Scientist: The target is a cold-shock domain (CSD) protein: MATVKGTVKWFNSRKGFGFINSEEGTDIFVHYTALSGRDDEYKTLNENDKVEFEIVEGQKGPQASNVVVTEKAPPNPYNSGGKRDFRF

The starting nanobody, numbered sequentially along its chain, is: QVQLVESGGGLVQAGGSLRLSCAASGRGFFIVEDGWFRQAPGKEREFVAVVTYGGRFIDYAHSVKGRFTISRDNAKNTVYLQMNSLKPEDTAVYYCAVEVVTLRGGLYAYWGQGTQVTVSS

A model of the two together, with the target as the first chain:
Amino acid sequence: MATVKGTVKWFNSRKGFGFINSEEGTDIFVHYTALSGRDDEYKTLNENDKVEFEIVEGQKGPQASNVVVTEKAPPNPYNSGGKRDFRF
Amino acid sequence: QVQLVESGGGLVQAGGSLRLSCAASGRGFFIVEDGWFRQAPGKEREFVAVVTYGGRFIDYAHSVKGRFTISRDNAKNTVYLQMNSLKPEDTAVYYCAVEVVTLRGGLYAYWGQGTQVTVSS
């Protein structure tokens, strides 16, 4: 599978999901279980992180796999928050 | 569109157990969070339990901690509520709720139609 580059659009750390803007111009769903690292790590992404990943067809549509952060975003001058946050 | 199939409600004596299920189906979305809520006659709907898709976060209403367990089977796309040590105060209509995200990034909540749980003393 070809590696794709992208930038994290937003990521909700508590719920463990978000979206990556791929260099191809599409938004790709990412769940924290697709991030590289140990299974016992608290895996997360931050808005504007640069990433490399693979696109795989999941049961419910395309999603990111084997996500690696290649460049961390500069520090955010105000508290982080997902661009999308949902409550019941 | 998301379709929900609830099951597992019924009548049970105090101290008994029930397991509720809520299966979600459909295309073009990812489930990100599942929850259970309940509404007793004459009362407002109240939170019971919540679990994120990967299990990273789980929470319970204080009144059910230690007696109820929320869980999810990712392969079946089904959320469960195991209710043990049931009390008459647990009598209510129980609703599952499913939070999904679409491929376009839209967030939506879907609610089941509810299942009655009645705990007799």

Where do they meet?

Colleague: The nanobody covers an aromatic strand surface, including target Phe17, Phe19, Phe29 and His31. Around it lie the target's basic Arg14 and Lys15, the Lys60 loop, and Phe88 at the chain's end. All structures and outcomes here come from prediction, not measurement.

Scientist: Should I expect Phe30→Trp/Tyr53→Leu to alter binding?

Colleague: Predicted binding stays about the same, so the starting design remains the current lead. In CDR1, Trp30 keeps the packing on target Phe29, Lys60 and Gln63 but loses Gly61. In CDR2, Leu53 still lies against target His31 and adds a backbone hydrogen bond to it. The pose shifts, trading contacts elsewhere.

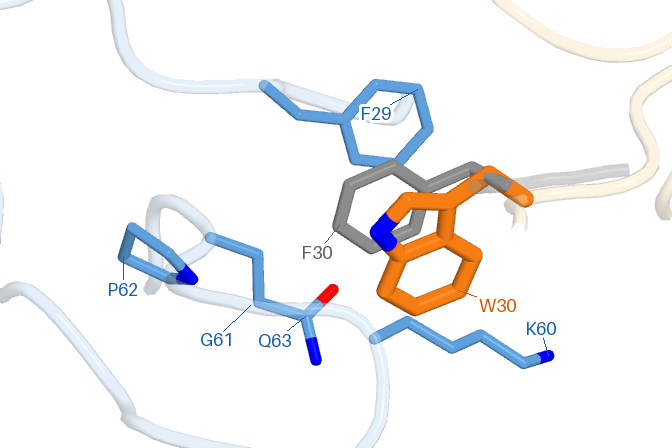
Phe30→Trp beside target Phe29 and Lys60 to Gln63, with the old side chain gray, the new one orange and the target blue. Here and below, any dashes link polar atoms that lie close in one sampled model; the text counts only contacts that most of the models share.

Scientist: With Phe30→Asp/Leu103→Val, is binding tightened or loosened?

Colleague: Greatly loosened in the model, which finds no reliable pose. Phe30 and CDR3's Leu103 both rest on the target's Gly61 loop. Replacing a packed ring with a charge may be costly, though the shorter valine could contribute.

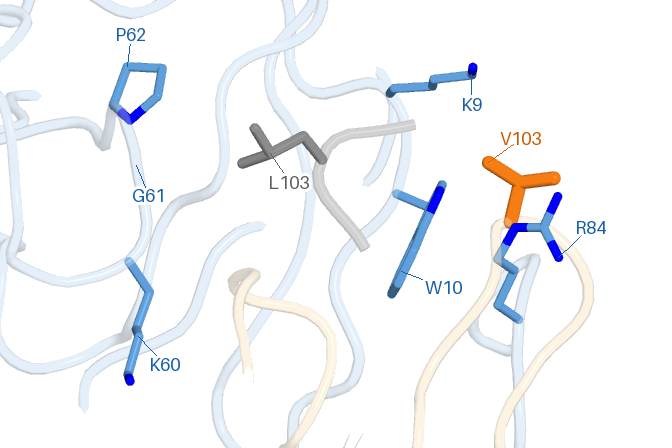
Leu103→Val, overlaid on the earlier pose, near target Trp10, Lys60, Gly61 and Pro62.

Scientist: Which way does Val32→Met/Ala97→Val shift affinity?

Colleague: Predicted affinity drops steeply, and the placement becomes uncertain. Val32 in CDR1 sits against target Phe17, and Ala97 in CDR3 against target Phe88. Both replacements are larger, so crowding is plausible at either site.

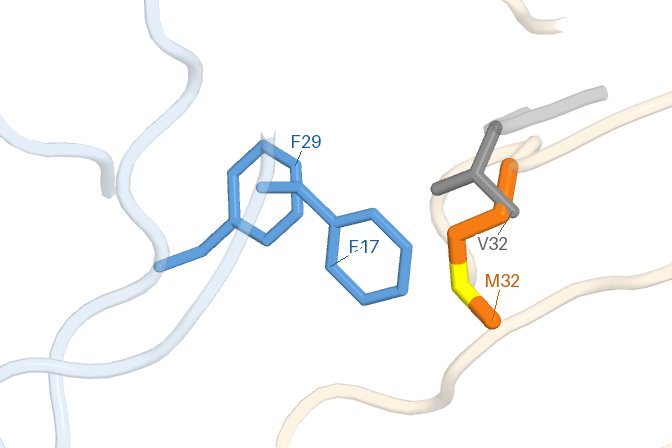
Val32→Met with target Phe17 and Phe29.

Scientist: Does Gly26→Leu/Tyr108→Met bind more poorly than the current lead, or more strongly?

Colleague: More poorly, by prediction. CDR1 loses the backbone hydrogen bond from Gly26 to target Lys60, perhaps because leucine restricts the backbone, and nearby packing thins. Neither residue at CDR3 position 108 touches the target consistently.

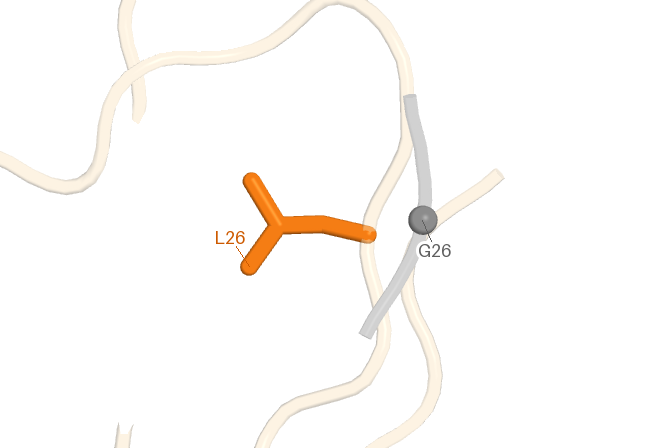
Gly26→Leu, with no target residue near enough to draw.

Scientist: Is Tyr53→Leu/Leu107→Arg favourable for binding?

Colleague: Yes, it is predicted to be favourable and becomes the current lead. Leu53 again adds the backbone bond to target His31. In CDR3, Arg107 gives up leucine's contact with target Phe17, forming a salt bridge with Asp85 and packing on Arg87. The bridge may offset the like charges of target Lys15 and Arg87, but neither change is tested alone.

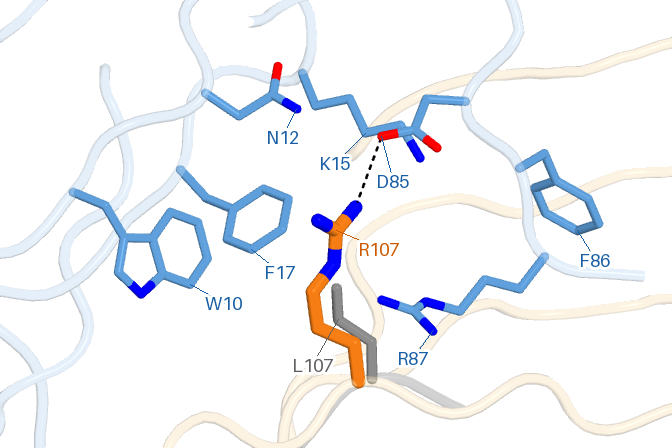
Leu107→Arg among target Trp10, Lys15, Phe17, Asp85 and Arg87.

Scientist: After Phe30→Trp/Asp34→Ser, how well does it bind?

Colleague: Better, the model suggests, and both changes carry forward. On this lead, Phe30 touches target Phe29, Lys60 and Gln63. The broader Trp30 also reaches Gly61 and Pro62 and hydrogen-bonds to Gln63. CDR1 position 34 only grazes the target's tail, before and after. Wider coverage could explain the gain, but tryptophan's earlier pairing was neutral, so serine or the context may matter.

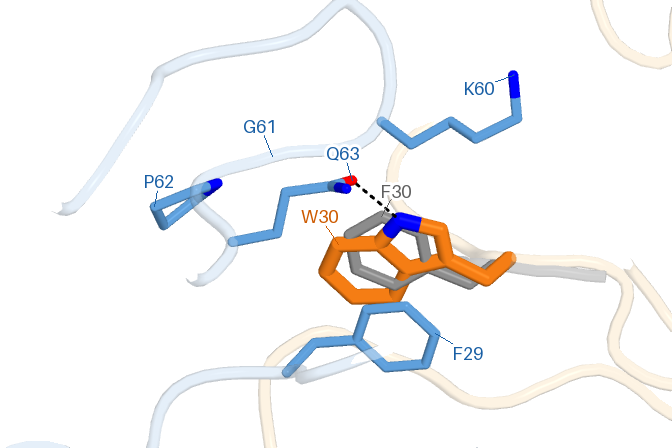
Phe30→Trp with target Phe29 and Lys60 to Gln63.

Scientist: Does Leu53→Ile/Tyr108→Trp leave binding intact or change it?

Colleague: Predicted binding becomes much worse. Ile53 keeps both interactions with target His31 and adds Phe17, while Trp108 loses tyrosine's faint touch on target Phe86. Other contacts come and go without explaining so large a drop.

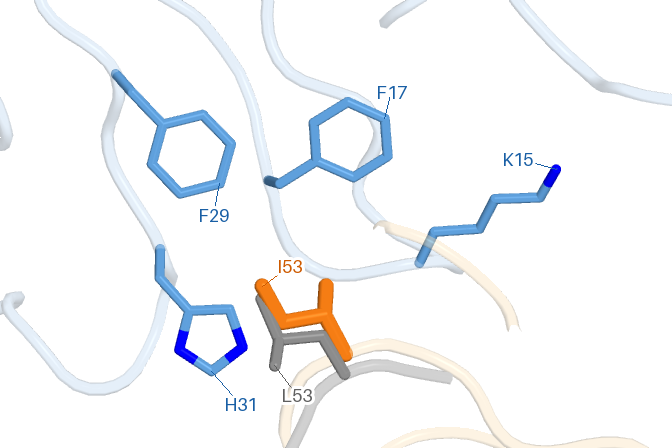
Leu53→Ile with target Lys15, Phe17, Phe29 and His31.

Scientist: Does Trp30→Arg/Leu103→Asn tighten or loosen binding?

Colleague: It loosens modelled binding severely, leaving no dependable pose. Two hydrophobic side chains that lay against the target's Gly61 loop become polar, and Arg30 would also bring positive charge near target Lys60. Either change could be responsible.

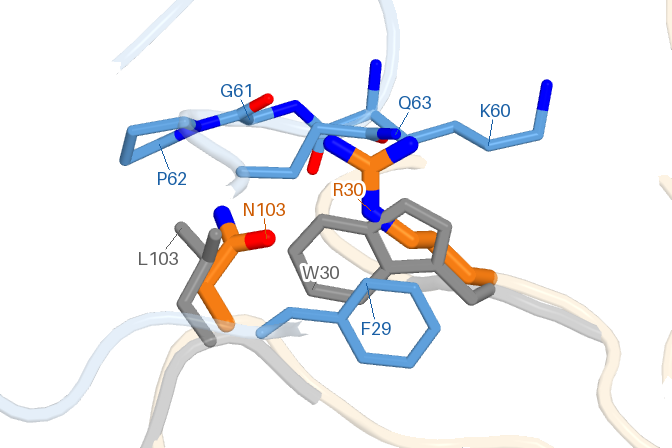
Trp30→Arg/Leu103→Asn, overlaid on the earlier pose, with target Phe29 and Lys60 to Gln63.

Scientist: In which direction does Phe57→Asp/Ala109→Trp move affinity?

Colleague: Downward, as computed. In CDR2, Asp57 keeps phenylalanine's contact with target Arg14 and adds a salt bridge. In CDR3, Trp109 lies against target Phe88 where alanine touched Phe86, and the binder's Glu33, Ala97 and Glu99 lose their packing on that tail. The large ring may displace the tail, and the new bridge does not rescue the variant.

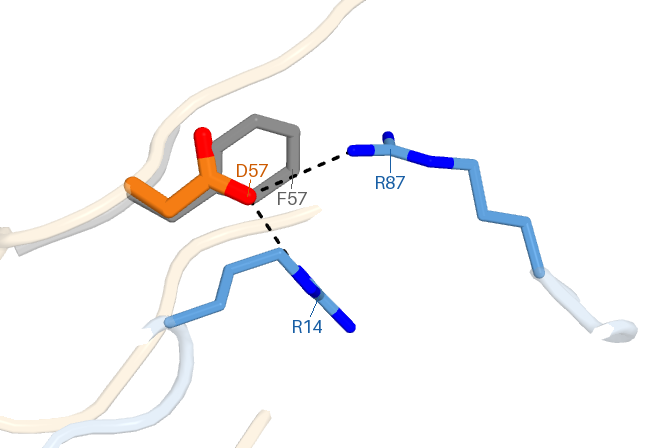
Phe57→Asp with target Arg14 and Arg87.

Scientist: Is Leu53→Lys/Gly54→Ala a poorer or stronger binder than the current lead?

Colleague: A far poorer one is predicted, with no well-defined pose. In the lead, these CDR2 neighbours make backbone hydrogen bonds to target His31 and Tyr32. Lysine brings charge to a packed spot, and even alanine's methyl could strain a turn built on glycine.

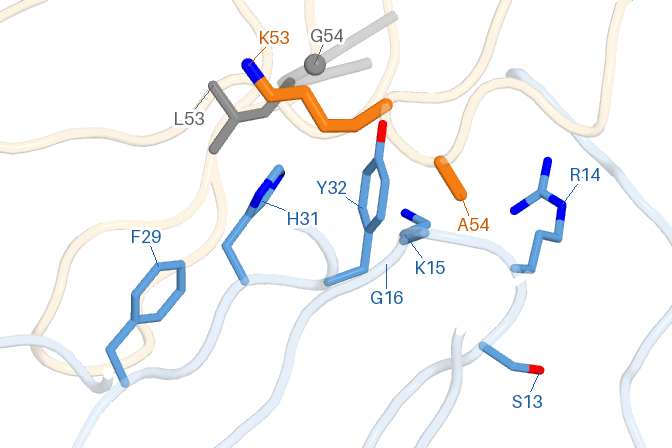
Leu53→Lys/Gly54→Ala near target Lys15, Phe29, His31 and Tyr32.

Scientist: Is Trp30→Phe/Tyr108→Ser a favourable pair?

Colleague: No, it is predicted to be strongly unfavourable. Phe30 holds target Phe29 and Lys60 but loses Gly61, Pro62 and the Gln63 hydrogen bond. Ser108 makes no lasting target contact. The smaller ring may explain part of it, but every replacement of Tyr108 so far comes in a weaker variant, so that residue might support CDR3 itself.

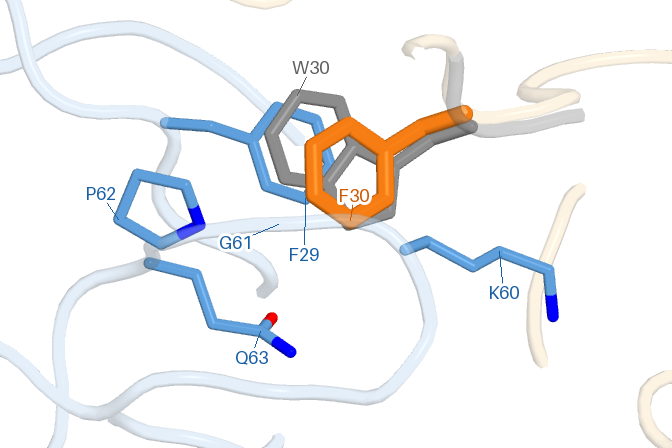
Trp30→Phe with target Phe29 and Lys60 to Gln63.

Scientist: How well does it bind after Arg56→Tyr/Ala109→Leu?

Colleague: Much less well, according to the model. In CDR2, Arg56 hydrogen-bonds to the backbones of target Ser13 and Lys43. Tyrosine keeps the packing on target Arg14, Tyr32 and Tyr42, but only the Ser13 bond, and the binder's Gly54 loses its bond to Tyr32. Arginine's several donors seem better suited to linking those loops. Leu109 also moves from target Phe86 to Phe88, so the cause may be shared.

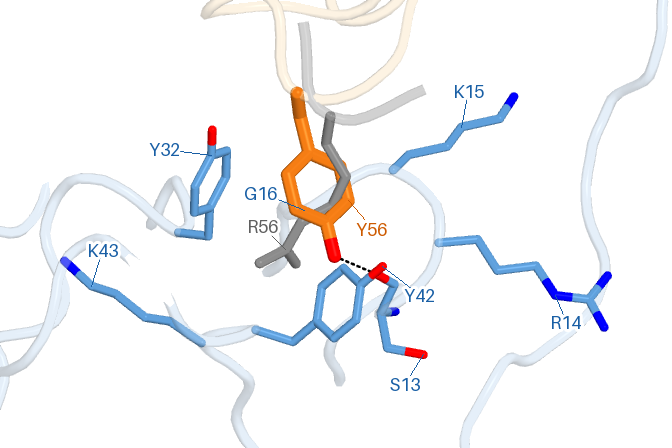
Arg56→Tyr among target Ser13, Arg14, Tyr32, Tyr42 and Lys43.

Scientist: Should I expect Gly35→Asp/Leu103→Ala to change binding?

Colleague: Yes, for the better in the prediction, making this the current lead. In CDR1, Asp35 packs against target Phe88, which glycine only brushed. Ala103 exchanges leucine's packing on target Gly61 for glancing contacts around it. Meanwhile the binder's Arg56 gains a hydrogen bond to target Ser13. Less bulk at 103 may let the interface settle, though the two effects cannot be separated.

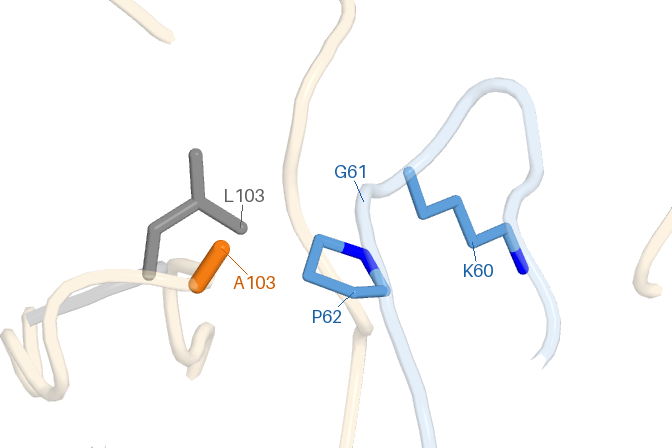
Leu103→Ala beside target Lys60, Gly61 and Pro62.

Scientist: With Gly54→Glu/Arg56→Tyr, is binding tighter or looser?

Colleague: Far looser by prediction, with no trustworthy pose. The changes alter both the glycine bonded to target Tyr32 and the arginine bonded to target Ser13, Tyr42 and Lys43. Tyr56 retained a pose in its earlier pairing, which hints that glutamate adds trouble.

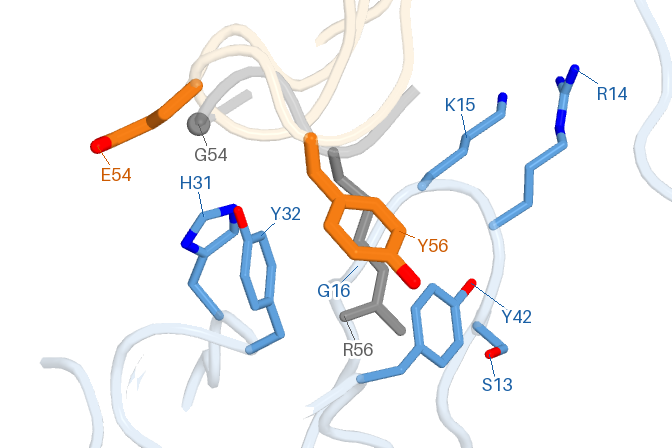
Gly54→Glu/Arg56→Tyr, overlaid on the earlier pose, near target Ser13, His31, Tyr32 and Tyr42.

Scientist: Which way does affinity go with Trp30→Asn/Phe57→Trp?

Colleague: Sharply down, as modelled. Asn30 touches target Phe29 and Lys60 and hydrogen-bonds to Gln63, but no longer covers Gly61 or Pro62. Trp57 rests on target Arg14 as phenylalanine did. A hydrogen bond seems a poor substitute for tryptophan's broad surface.

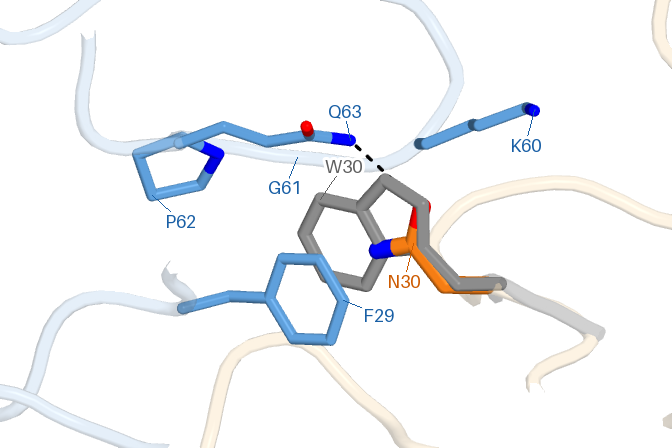
Trp30→Asn with target Phe29 and Lys60 to Gln63.

Scientist: Does Gly54→Asn/Asp59→Glu bind worse or better than the current lead?

Colleague: Far worse, in the prediction, and the pose is again unresolved. Asp59 in CDR2 has no regular target contact in the lead, and glutamate keeps its charge. That points towards Gly54, whose bond to target Tyr32 may depend on having no side chain.

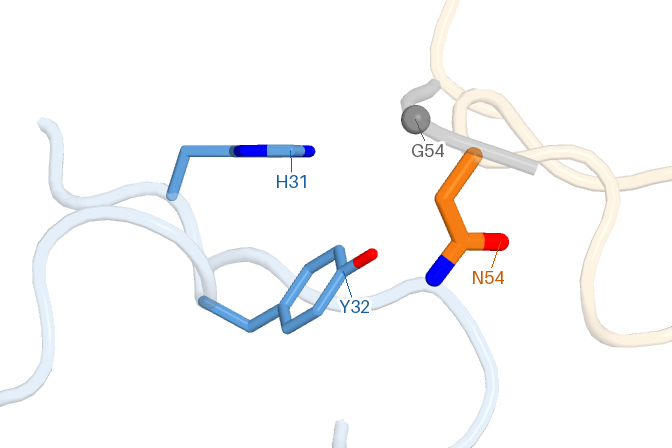
Gly54→Asn beside target His31 and Tyr32.

Scientist: Would you call Asp35→Pro/Phe57→Trp favourable?

Colleague: It is predicted to be neutral, so the lead stays. Pro35 packs on target Phe88 as aspartate does, suggesting the charge is dispensable. Trp57 keeps the contact with target Arg14. Its apparent tolerance here makes Asn30 the likelier cause of the loss when those two were paired.

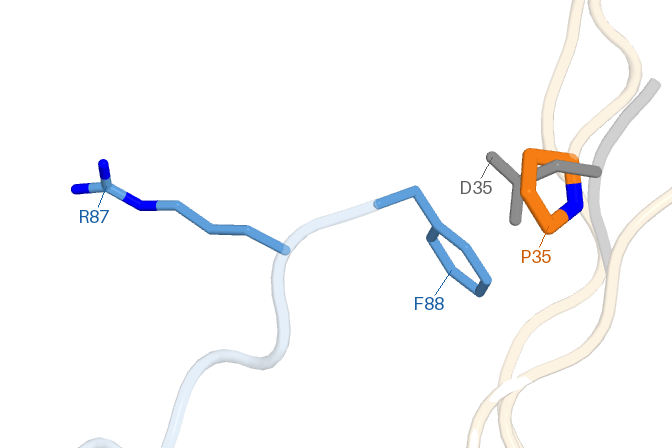
Asp35→Pro with target Arg87 and Phe88.

Scientist: And after Trp30→Phe/Leu53→Ile, how well does it bind?

Colleague: Much less well is the prediction. Phe30 gives up target Gly61 and Pro62. Ile53 keeps target His31 and adds Phe17, while the binder's Val101 loses target Phe29 and Arg56 loses one bond to target Ser13. Both changes appeared in much weaker variants before, so either could contribute.

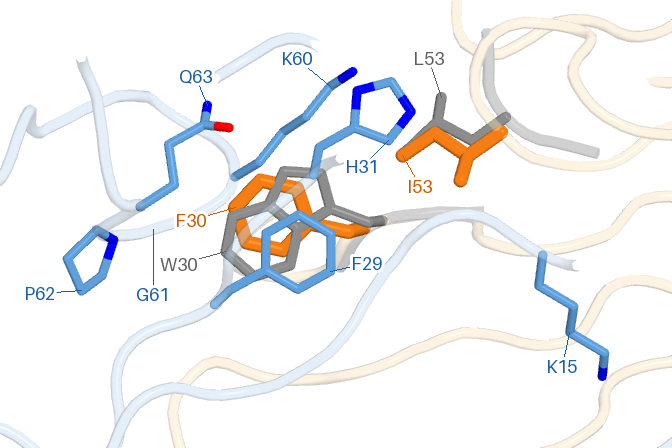
Trp30→Phe/Leu53→Ile with target Phe29, His31 and Lys60 to Gln63.

Scientist: Which design comes out best overall?

Colleague: The one carrying Phe30→Trp/Asp34→Ser/Gly35→Asp/Tyr53→Leu/Leu103→Ala/Leu107→Arg. It is predicted to bind far better than the start, with a confidently modelled interface. Its sequence is: QVQLVESGGGLVQAGGSLRLSCAASGRGFWIVESDWFRQAPGKEREFVAVVTLGGRFIDYAHSVKGRFTISRDNAKNTVYLQMNSLKPEDTAVYYCAVEVVTARGGRYAYWGQGTQVTVSS

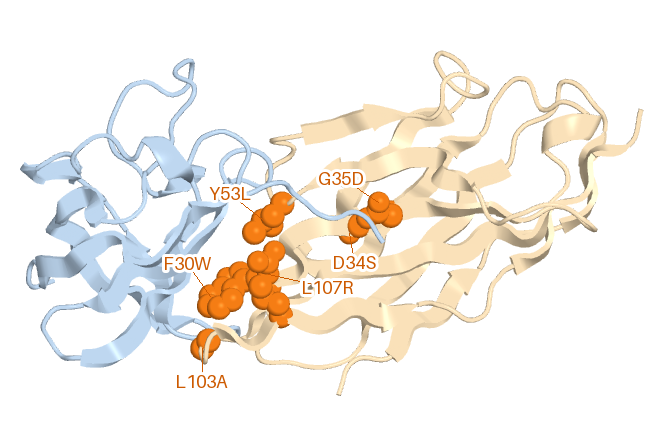
The final complex, with the target pale blue, the binder pale orange and side chains differing from the start as orange spheres.

Scientist: So what does this target want from a binder?

Colleague: The predictions favor a broad aromatic at binder position 30, with tryptophan spanning target Phe29 and the Lys60 to Gln63 stretch. Compact, hydrophobic Val32 and Val101 cover the target's aromatic surface, while Glu33 and Glu99 pair with its basic Arg14 and Lys15 loop, though neither glutamate was varied.

In CDR2, they favor Leu53 against target His31, Gly54 bonded to Tyr32, and Arg56 linking Ser13 with Tyr42 and Lys43. Either phenylalanine or tryptophan seems acceptable against target Arg14. Around target Phe88, they favor modest side chains at binder positions 35, 97 and 109. Ala103 and Arg107 both arrive with gains, although Arg107 ends up against target Trp10, without its Asp85 bridge.

They argue against small or charged residues at binder position 30, isoleucine or lysine at 53, any side chain at 54, added bulk at 32, 97 or 109, and replacing Arg56 or Tyr108. Because the changes come in pairs, each of these preferences remains an inference.